# Substitutions in a minibinder against a bacterial branching enzyme

The starting design is a 66-residue minibinder that lays its second and third helices across strands and loops of a bacterial 1,4-alpha-glucan branching enzyme, possibly just one domain of it. All structures and binding effects described here are computed predictions rather than measurements.

Target sequence: MASESHTTTDHDEIRRWVEEHDGKPASVRGTEESGAAGVLRIDFPGGAGEDRLEHISWEDWFAKFDEEELAFLYQQQKADGSDSTFFKLVSR

Starting binder: NLSEKYERIRRKLIKIVEEQGLSPVSAAYIFESYEAEEEEPDEEENREFQALLDLAVIYLLRLKRQ

A model of the two together, with the target as the first chain:
């Protein structure tokens, strides 16, 4: 059986998980359209994306998330029980 | 090979943009949704995929915004 994963659209659940792992809401710099965030990302410590990412508010992040009708698929723990920062944005 | 991965990602993103008439931003979410249907590799490979996808989106947006 694969490691336990969750899919959610609950903003509080997502924020809690992300902040638990020291992540920050972000958008890819230069991809903004019509005053909305661009490509949504999370900036975790040690990630390779800091030059291309712009930190944004959770309010802006969730507004885009809902607008694009996305869901947050994340893994609470890896199969060996260790912590995980794996997530994906998928369509509802 | 990183350049081969990037070219494959960019080609697939272009296909979604053209077939569905979407902006590169919206097409990126569709692409990520397709990839989620497969068992994905570890966190590092997923972050690499996202970085390459971001570069492809930026490239396509710059072409359209000239």
């Amino acid at each position: 059986m694969a490691s336990e994963s969750h899919t959610t659209t609950d903003h509080d659940e997502i924020r809690r998980w992300v902040e638990e792992h020291d992540g920050k809401p972000a958008s890819v710099r230069g991809t903004e359209e019509s005053g909305a965030a661009g490509v949504l990302r999370i900036d975790f410590p040690g990630g390779a994306g800091e030059d291309r990412l712009e930190h944004i508010s959770w309010e802006d992040w969730f507004a885009k998330f809902d607008e694009e009708e996305l869901a947050f698929l994340y893994q609470q723990q890896k199969a060996d029980g260790s912590d995980s920062t794996f997530f994906k944005l998928v369509s509802r | 090979n990183l350049s081969e991965k990037y070219e494959r990602i960019r080609r697939k993103l272009i296909k979604i943009v053209e077939e569905q008439g979407l902006s590169p931003v919206s097409a990126a979410y569709i692409f990520e949704s397709y990839e989620a249907e497969e068992e994905e590799p570890d966190e590092e490979e997923n972050r690499e995929f996202q970085a390459l996808l971001d570069l492809a989106v930026i490239y396509l947006l710059r072409l359209k915004r000239q």

On binder helix 2, Val25 rests against target Thr31, Glu33, Gly38 and Val39, while Tyr29 lies among target Leu40, Glu68, Leu70 and Leu89. Binder Glu32 and, from helix 3, Asp54 form salt bridges with target Arg41, and Asp54 also pairs with target Arg52. Helix 3 stretches from target Thr85 and Phe86 at one end to the target's Gly30–Glu33 loop at the other.

## 1. Positions 23 and 61

Changing serine 23 to aspartate and leucine 61 to lysine is predicted to diminish binding. Lys61 gains a salt bridge with target Glu33, but position 23 loses its hydrogen bond to that residue, and binder Val25 slips off the same loop. Repulsion between Asp23 and the glutamate may contribute.

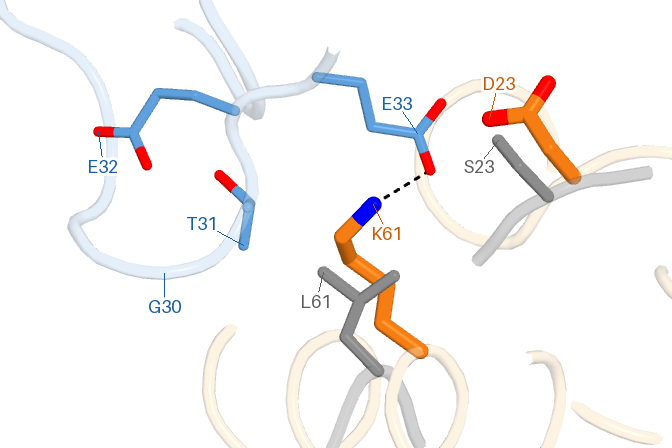
Leucine 61 to lysine and serine 23 to aspartate near target Thr31 and Glu33, with old side chains gray, new ones orange and target residues blue. The close-ups each come from a single predicted structure, whose polar contacts are dashed; only those that persist from model to model count as bonds in the text.

## 2. Positions 32 and 50

With glutamate 32 to glutamine and glutamine 50 to tryptophan, the design is expected to be a weaker binder. Trp50 lies against target Arg41 much as the glutamine does, but neutral Gln32 gives up the salt bridge to it. The missing charge is a plausible cause, though the two effects cannot be separated.

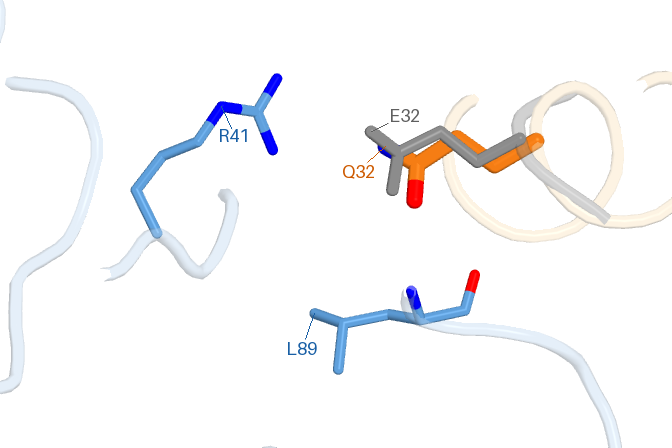
Glutamate 32 to glutamine beside target Arg41 and Leu89.

## 3. Position 51

Alanine 51 to methionine, on helix 3, leaves predicted binding about the same. The longer side chain settles against target Arg52, which alanine only grazes, but this apparently adds little. The starting design remains the current lead.

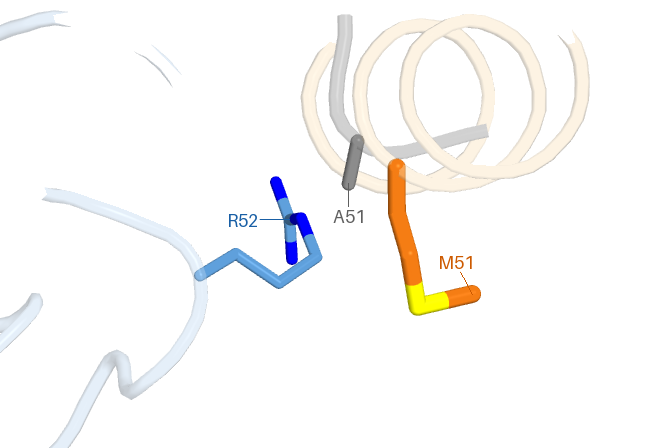
Alanine 51 to methionine beside target Arg52.

## 4. Position 32

Glutamate 32 to phenylalanine is predicted to diminish binding. The ring only brushes target Leu89, and the salt bridge to target Arg41 is gone, along with some helix 3 contacts. Together with design 2, this suggests that the site prefers a negative charge.

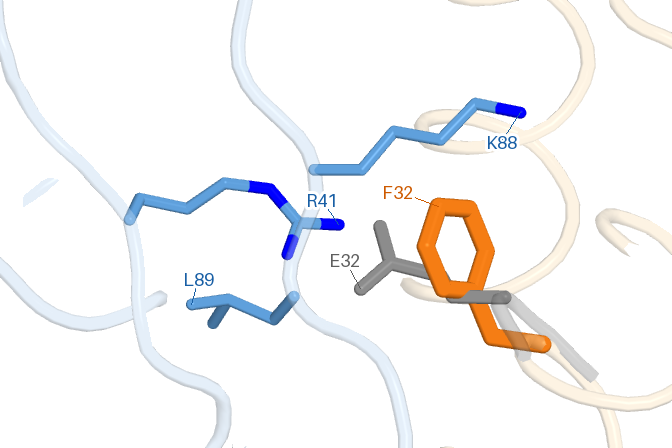
Glutamate 32 to phenylalanine near target Arg41, Lys88 and Leu89.

## 5. Positions 29 and 65

A weaker binder is expected from tyrosine 29 to valine combined with arginine 65 to glutamine. Of the tyrosine's partners, the short valine retains only target Leu70. Gln65 also lacks the arginine's hydrogen bonds to the backbone of target Gly30 and Glu32, so either loss could be responsible.

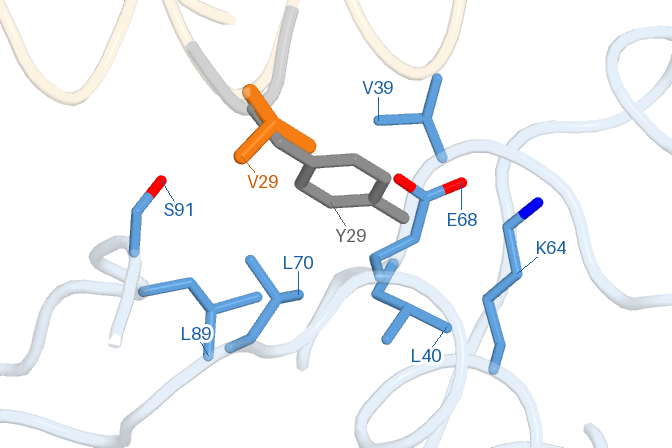
Tyrosine 29 to valine among target Leu40, Glu68, Leu70 and Leu89.

## 6. Positions 33 and 54

Serine 33 to asparagine and aspartate 54 to valine are together predicted to diminish binding. Asn33 loses the serine's hydrogen bond to the backbone of target Ser91. Val54 still touches target Val28 but cannot pair with target Arg41 or Arg52, and binder Glu32 loses its salt bridge too. Leaving those arginines without acidic partners on the binder is probably costly.

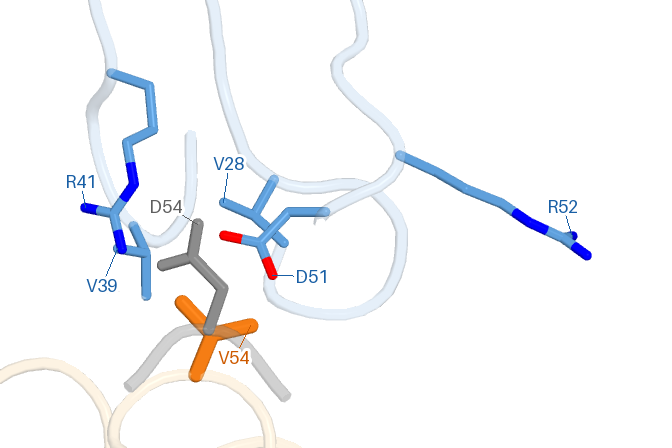
Aspartate 54 to valine near target Val28, Arg41 and Arg52.

## 7. Position 43

Changing glutamate 43 to histidine makes little difference to predicted binding, and the current lead stands. The glutamate, early in helix 3, hydrogen-bonds to target Thr85 and leans on target Phe86, whereas histidine finds no lasting partner. Those contacts therefore seem dispensable.

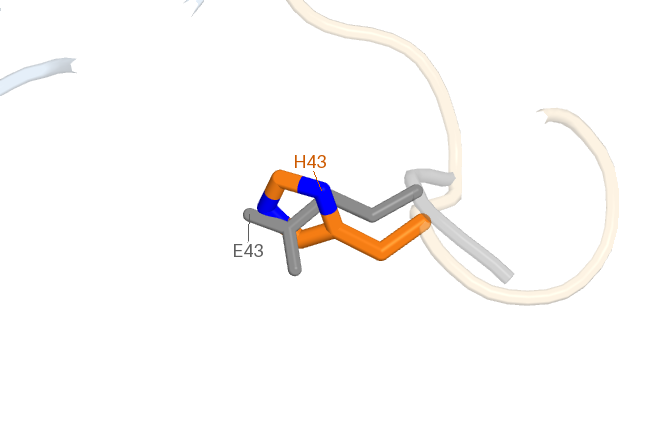
Glutamate 43 to histidine, with the old binder superimposed on the new pose.

## 8. Position 29

Tyrosine 29 to phenylalanine is predicted to boost binding, and this design becomes the current lead. Removing the hydroxyl ends the hydrogen bonds to the backbone of target Gly38 and Leu40. The ring stays against target Leu40, Glu68 and Leu70 and trades Leu89 for Val39.

A buried hydroxyl has to shed its water, and its hydrogen bonds do not always repay that cost. A plain aromatic ring may simply sit better in this largely hydrophobic patch.

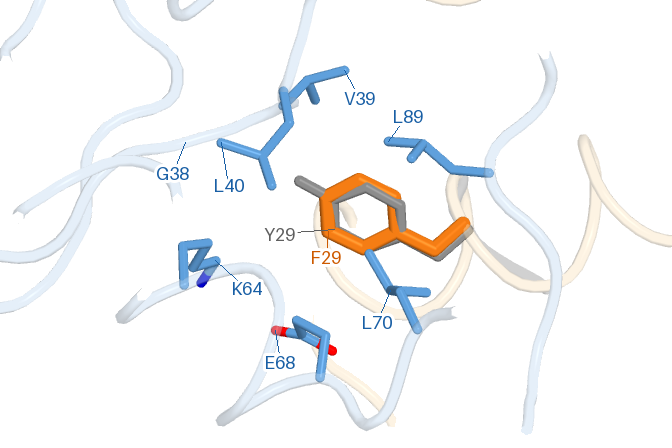
Tyrosine 29 to phenylalanine among target Gly38, Val39, Leu40, Glu68 and Leu70.

## 9. Positions 28 and 64

Adding alanine 28 to proline and lysine 64 to glycine to the Phe29 lead is predicted to diminish binding sharply. In the current lead, Ala28 grazes target Val39 and binder Lys64 forms a salt bridge with target Glu33. The new design cannot be placed reliably on the target, so its contacts are unknown. Proline and glycine both tend to destabilize helices, which may be the trouble.

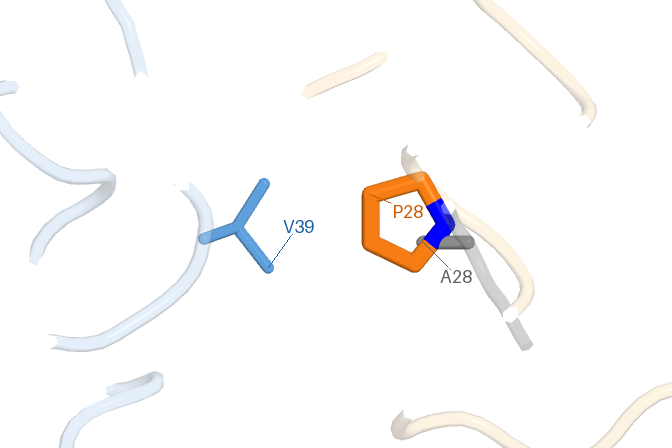
Alanine 28 to proline beside target Val39.

## 10. Positions 28 and 54

The design carrying alanine 28 to isoleucine and aspartate 54 to isoleucine is expected to be a much weaker binder. Both isoleucines reach target Val39, but Asp54's salt bridges disappear, and binder Val57 loses its hold on target Thr31 and Val39. The added hydrophobic bulk seems a poor exchange for charge pairing, and it may displace a neighbor.

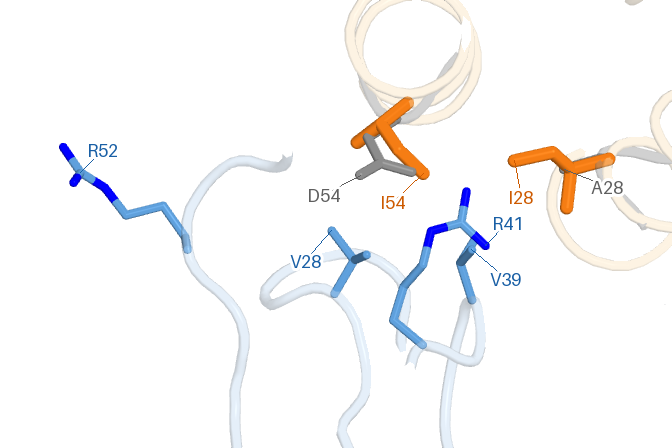
Aspartate 54 to isoleucine and alanine 28 to isoleucine near target Val28, Val39, Arg41 and Arg52.

## 11. Positions 29 and 51

Phenylalanine 29 to tyrosine, paired with alanine 51 to arginine, is predicted to diminish binding. Tyr29 recovers its hydrogen bonds to the target backbone but gives up packing against target Val39 and Leu40, while Arg51 brings a positive charge close to target Arg52. The result agrees with design 8, and repulsion may add to it.

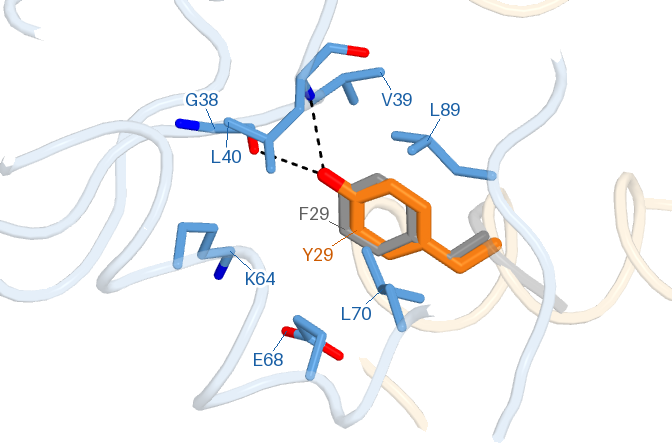
Phenylalanine 29 to tyrosine among target Gly38, Leu40, Glu68 and Leu70.

## 12. Position 51

Alanine 51 to methionine, now alongside Phe29, again leaves predicted binding essentially unchanged. As before, a glancing contact with target Arg52 becomes a fuller one without evident benefit, and the alanine stays.

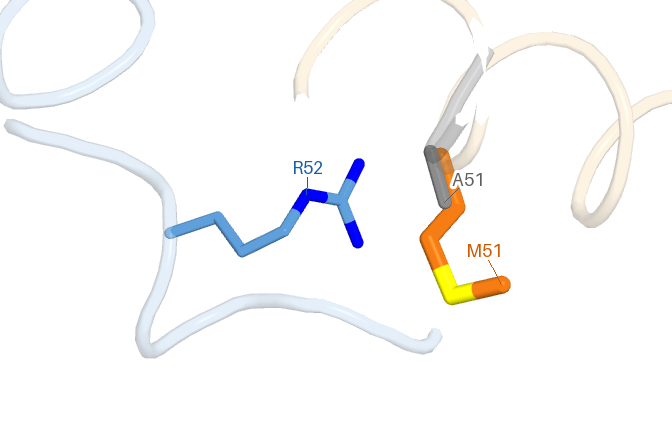
Alanine 51 to methionine next to target Arg52.

## 13. Position 41

Proline 41 to isoleucine, in the loop before helix 3, is expected to give a comparable binder and is not carried forward. The side chain exchanges contact with target Phe86 for contact with target Lys88, apparently an even trade.

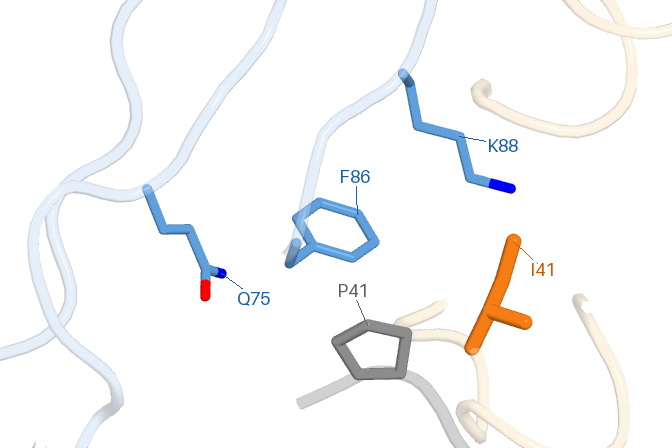
Proline 41 to isoleucine near target Gln75, Phe86 and Lys88.

## 14. Position 54

On its own, aspartate 54 to threonine is predicted to diminish binding greatly. Threonine keeps the contact with target Val28 and hydrogen-bonds to target Arg41, but both salt bridges are lost, and binder Val57 comes away from target Thr31 and Val39. With valine and isoleucine also faring poorly in their designs, the likely requirement here is the negative charge.

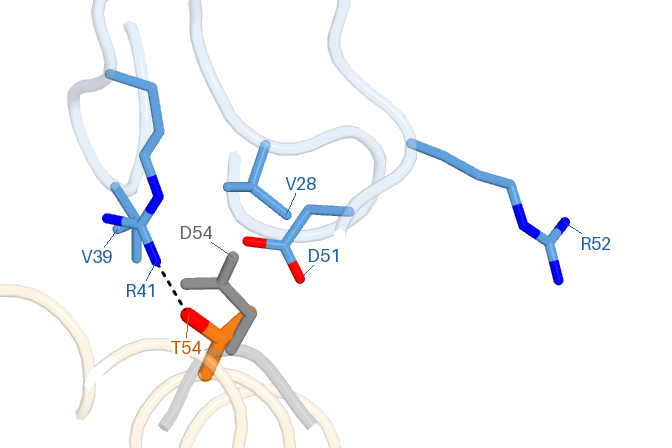
Aspartate 54 to threonine near target Val28, Arg41 and Arg52.

## 15. Positions 23 and 41

Serine 23 to arginine with proline 41 to asparagine is expected to give a far weaker binder. In the current lead, Ser23 only skims target Glu33 and Pro41 rests on target Phe86. Arginine might seem a natural partner for that glutamate, but no dependable bound arrangement emerges, so contacts cannot explain the result.

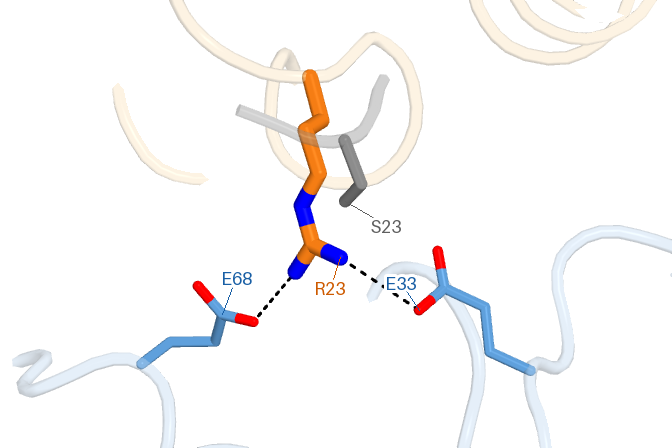
Serine 23 to arginine near target Glu33 and Glu68.

## 16. Position 23

Serine 23 to glutamine alone is predicted to diminish binding severely. Again the binder's placement is uncertain, and the serine's faint contact with target Glu33 hardly accounts for that. Serine just ahead of a helix often caps it, so Ser23 may shape the entry to helix 2. Aspartate can cap too, but in design 1 it would bring its charge near an acidic target loop.

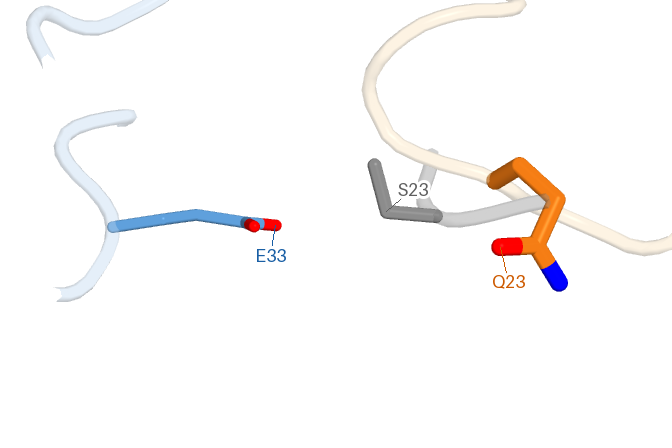
Serine 23 to glutamine beside target Glu33.

## 17. Positions 53 and 58

With leucine 53 to valine and isoleucine 58 to leucine, the design is expected to be a stronger binder and becomes the current lead. Position 53 remains at the fringe of target Arg41. Where Ile58 only brushes target Val28, Arg29 and Thr31, Leu58 nestles against target Gly30 and Thr31. Leucine branches farther from the backbone and may fit this loop better, although neither substitution is tested alone.

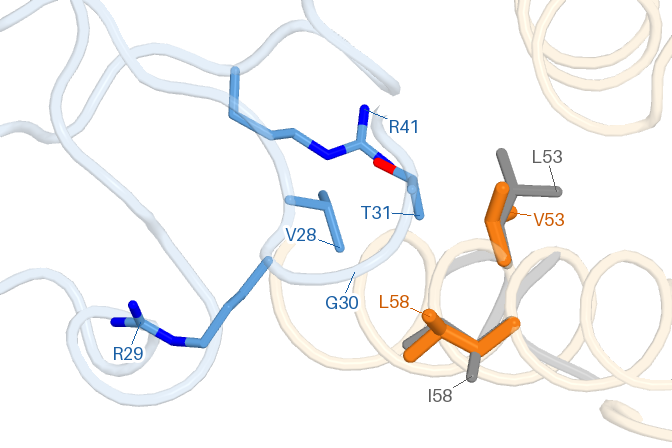
Isoleucine 58 to leucine and leucine 53 to valine near target Gly30, Thr31 and Arg41.

## 18. Position 40

Glutamate 40 to serine has no appreciable effect on predicted binding and is not kept. This loop glutamate makes only marginal contact with target Gln75 and Lys78, and serine makes none that persists, so there seems little to lose.

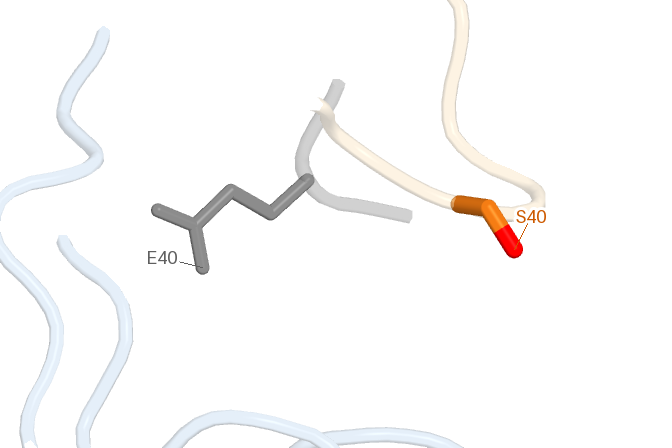
Glutamate 40 to serine, with the old binder superimposed on the new pose.

## The final design and what the target favors

The best overall is design 17, which carries tyrosine 29 to phenylalanine, leucine 53 to valine and isoleucine 58 to leucine. It is expected to be a much stronger binder than the starting design, and its interface is modelled with confidence.

Final binder: NLSEKYERIRRKLIKIVEEQGLSPVSAAFIFESYEAEEEEPDEEENREFQALVDLAVLYLLRLKRQ

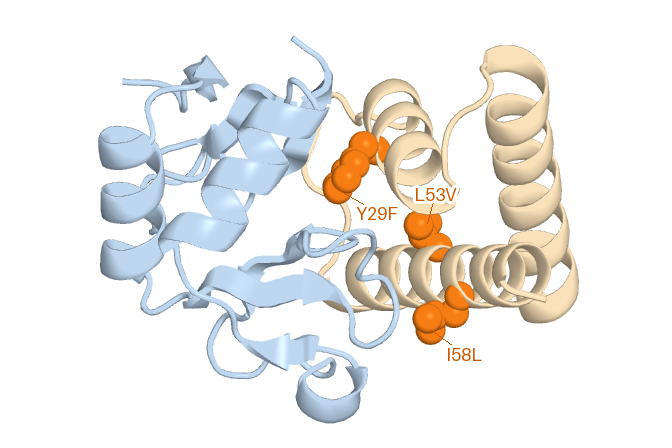
The whole final complex, with the target pale blue, the binder pale orange and side chains that differ from the start as orange spheres.

The predictions favor acidic side chains facing the target's arginines: above all binder Asp54, which pairs with target Arg41 and Arg52, supported by binder Glu32. At binder position 29 they favor an aromatic ring without a hydroxyl, set against target Val39, Leu40, Glu68 and Leu70. Around target Thr31, the favored design packs aliphatic side chains from binder Val25, Val57, Leu58 and Leu61, while binder Lys64 and Arg65 make polar contacts with the same loop. Binder Ser26 and Ser33 add hydrogen bonds to target Glu68 and the backbone of target Ser91.

The predictions argue against neutralizing binder positions 32 or 54 and against replacing binder Ser23, however little it touches. Less certainly, because they come from paired substitutions, they disfavor proline or glycine within the contacting helices and a positive charge beside target Arg52. Single substitutions at binder positions 40, 41 and 43, and methionine at 51, make little predicted difference.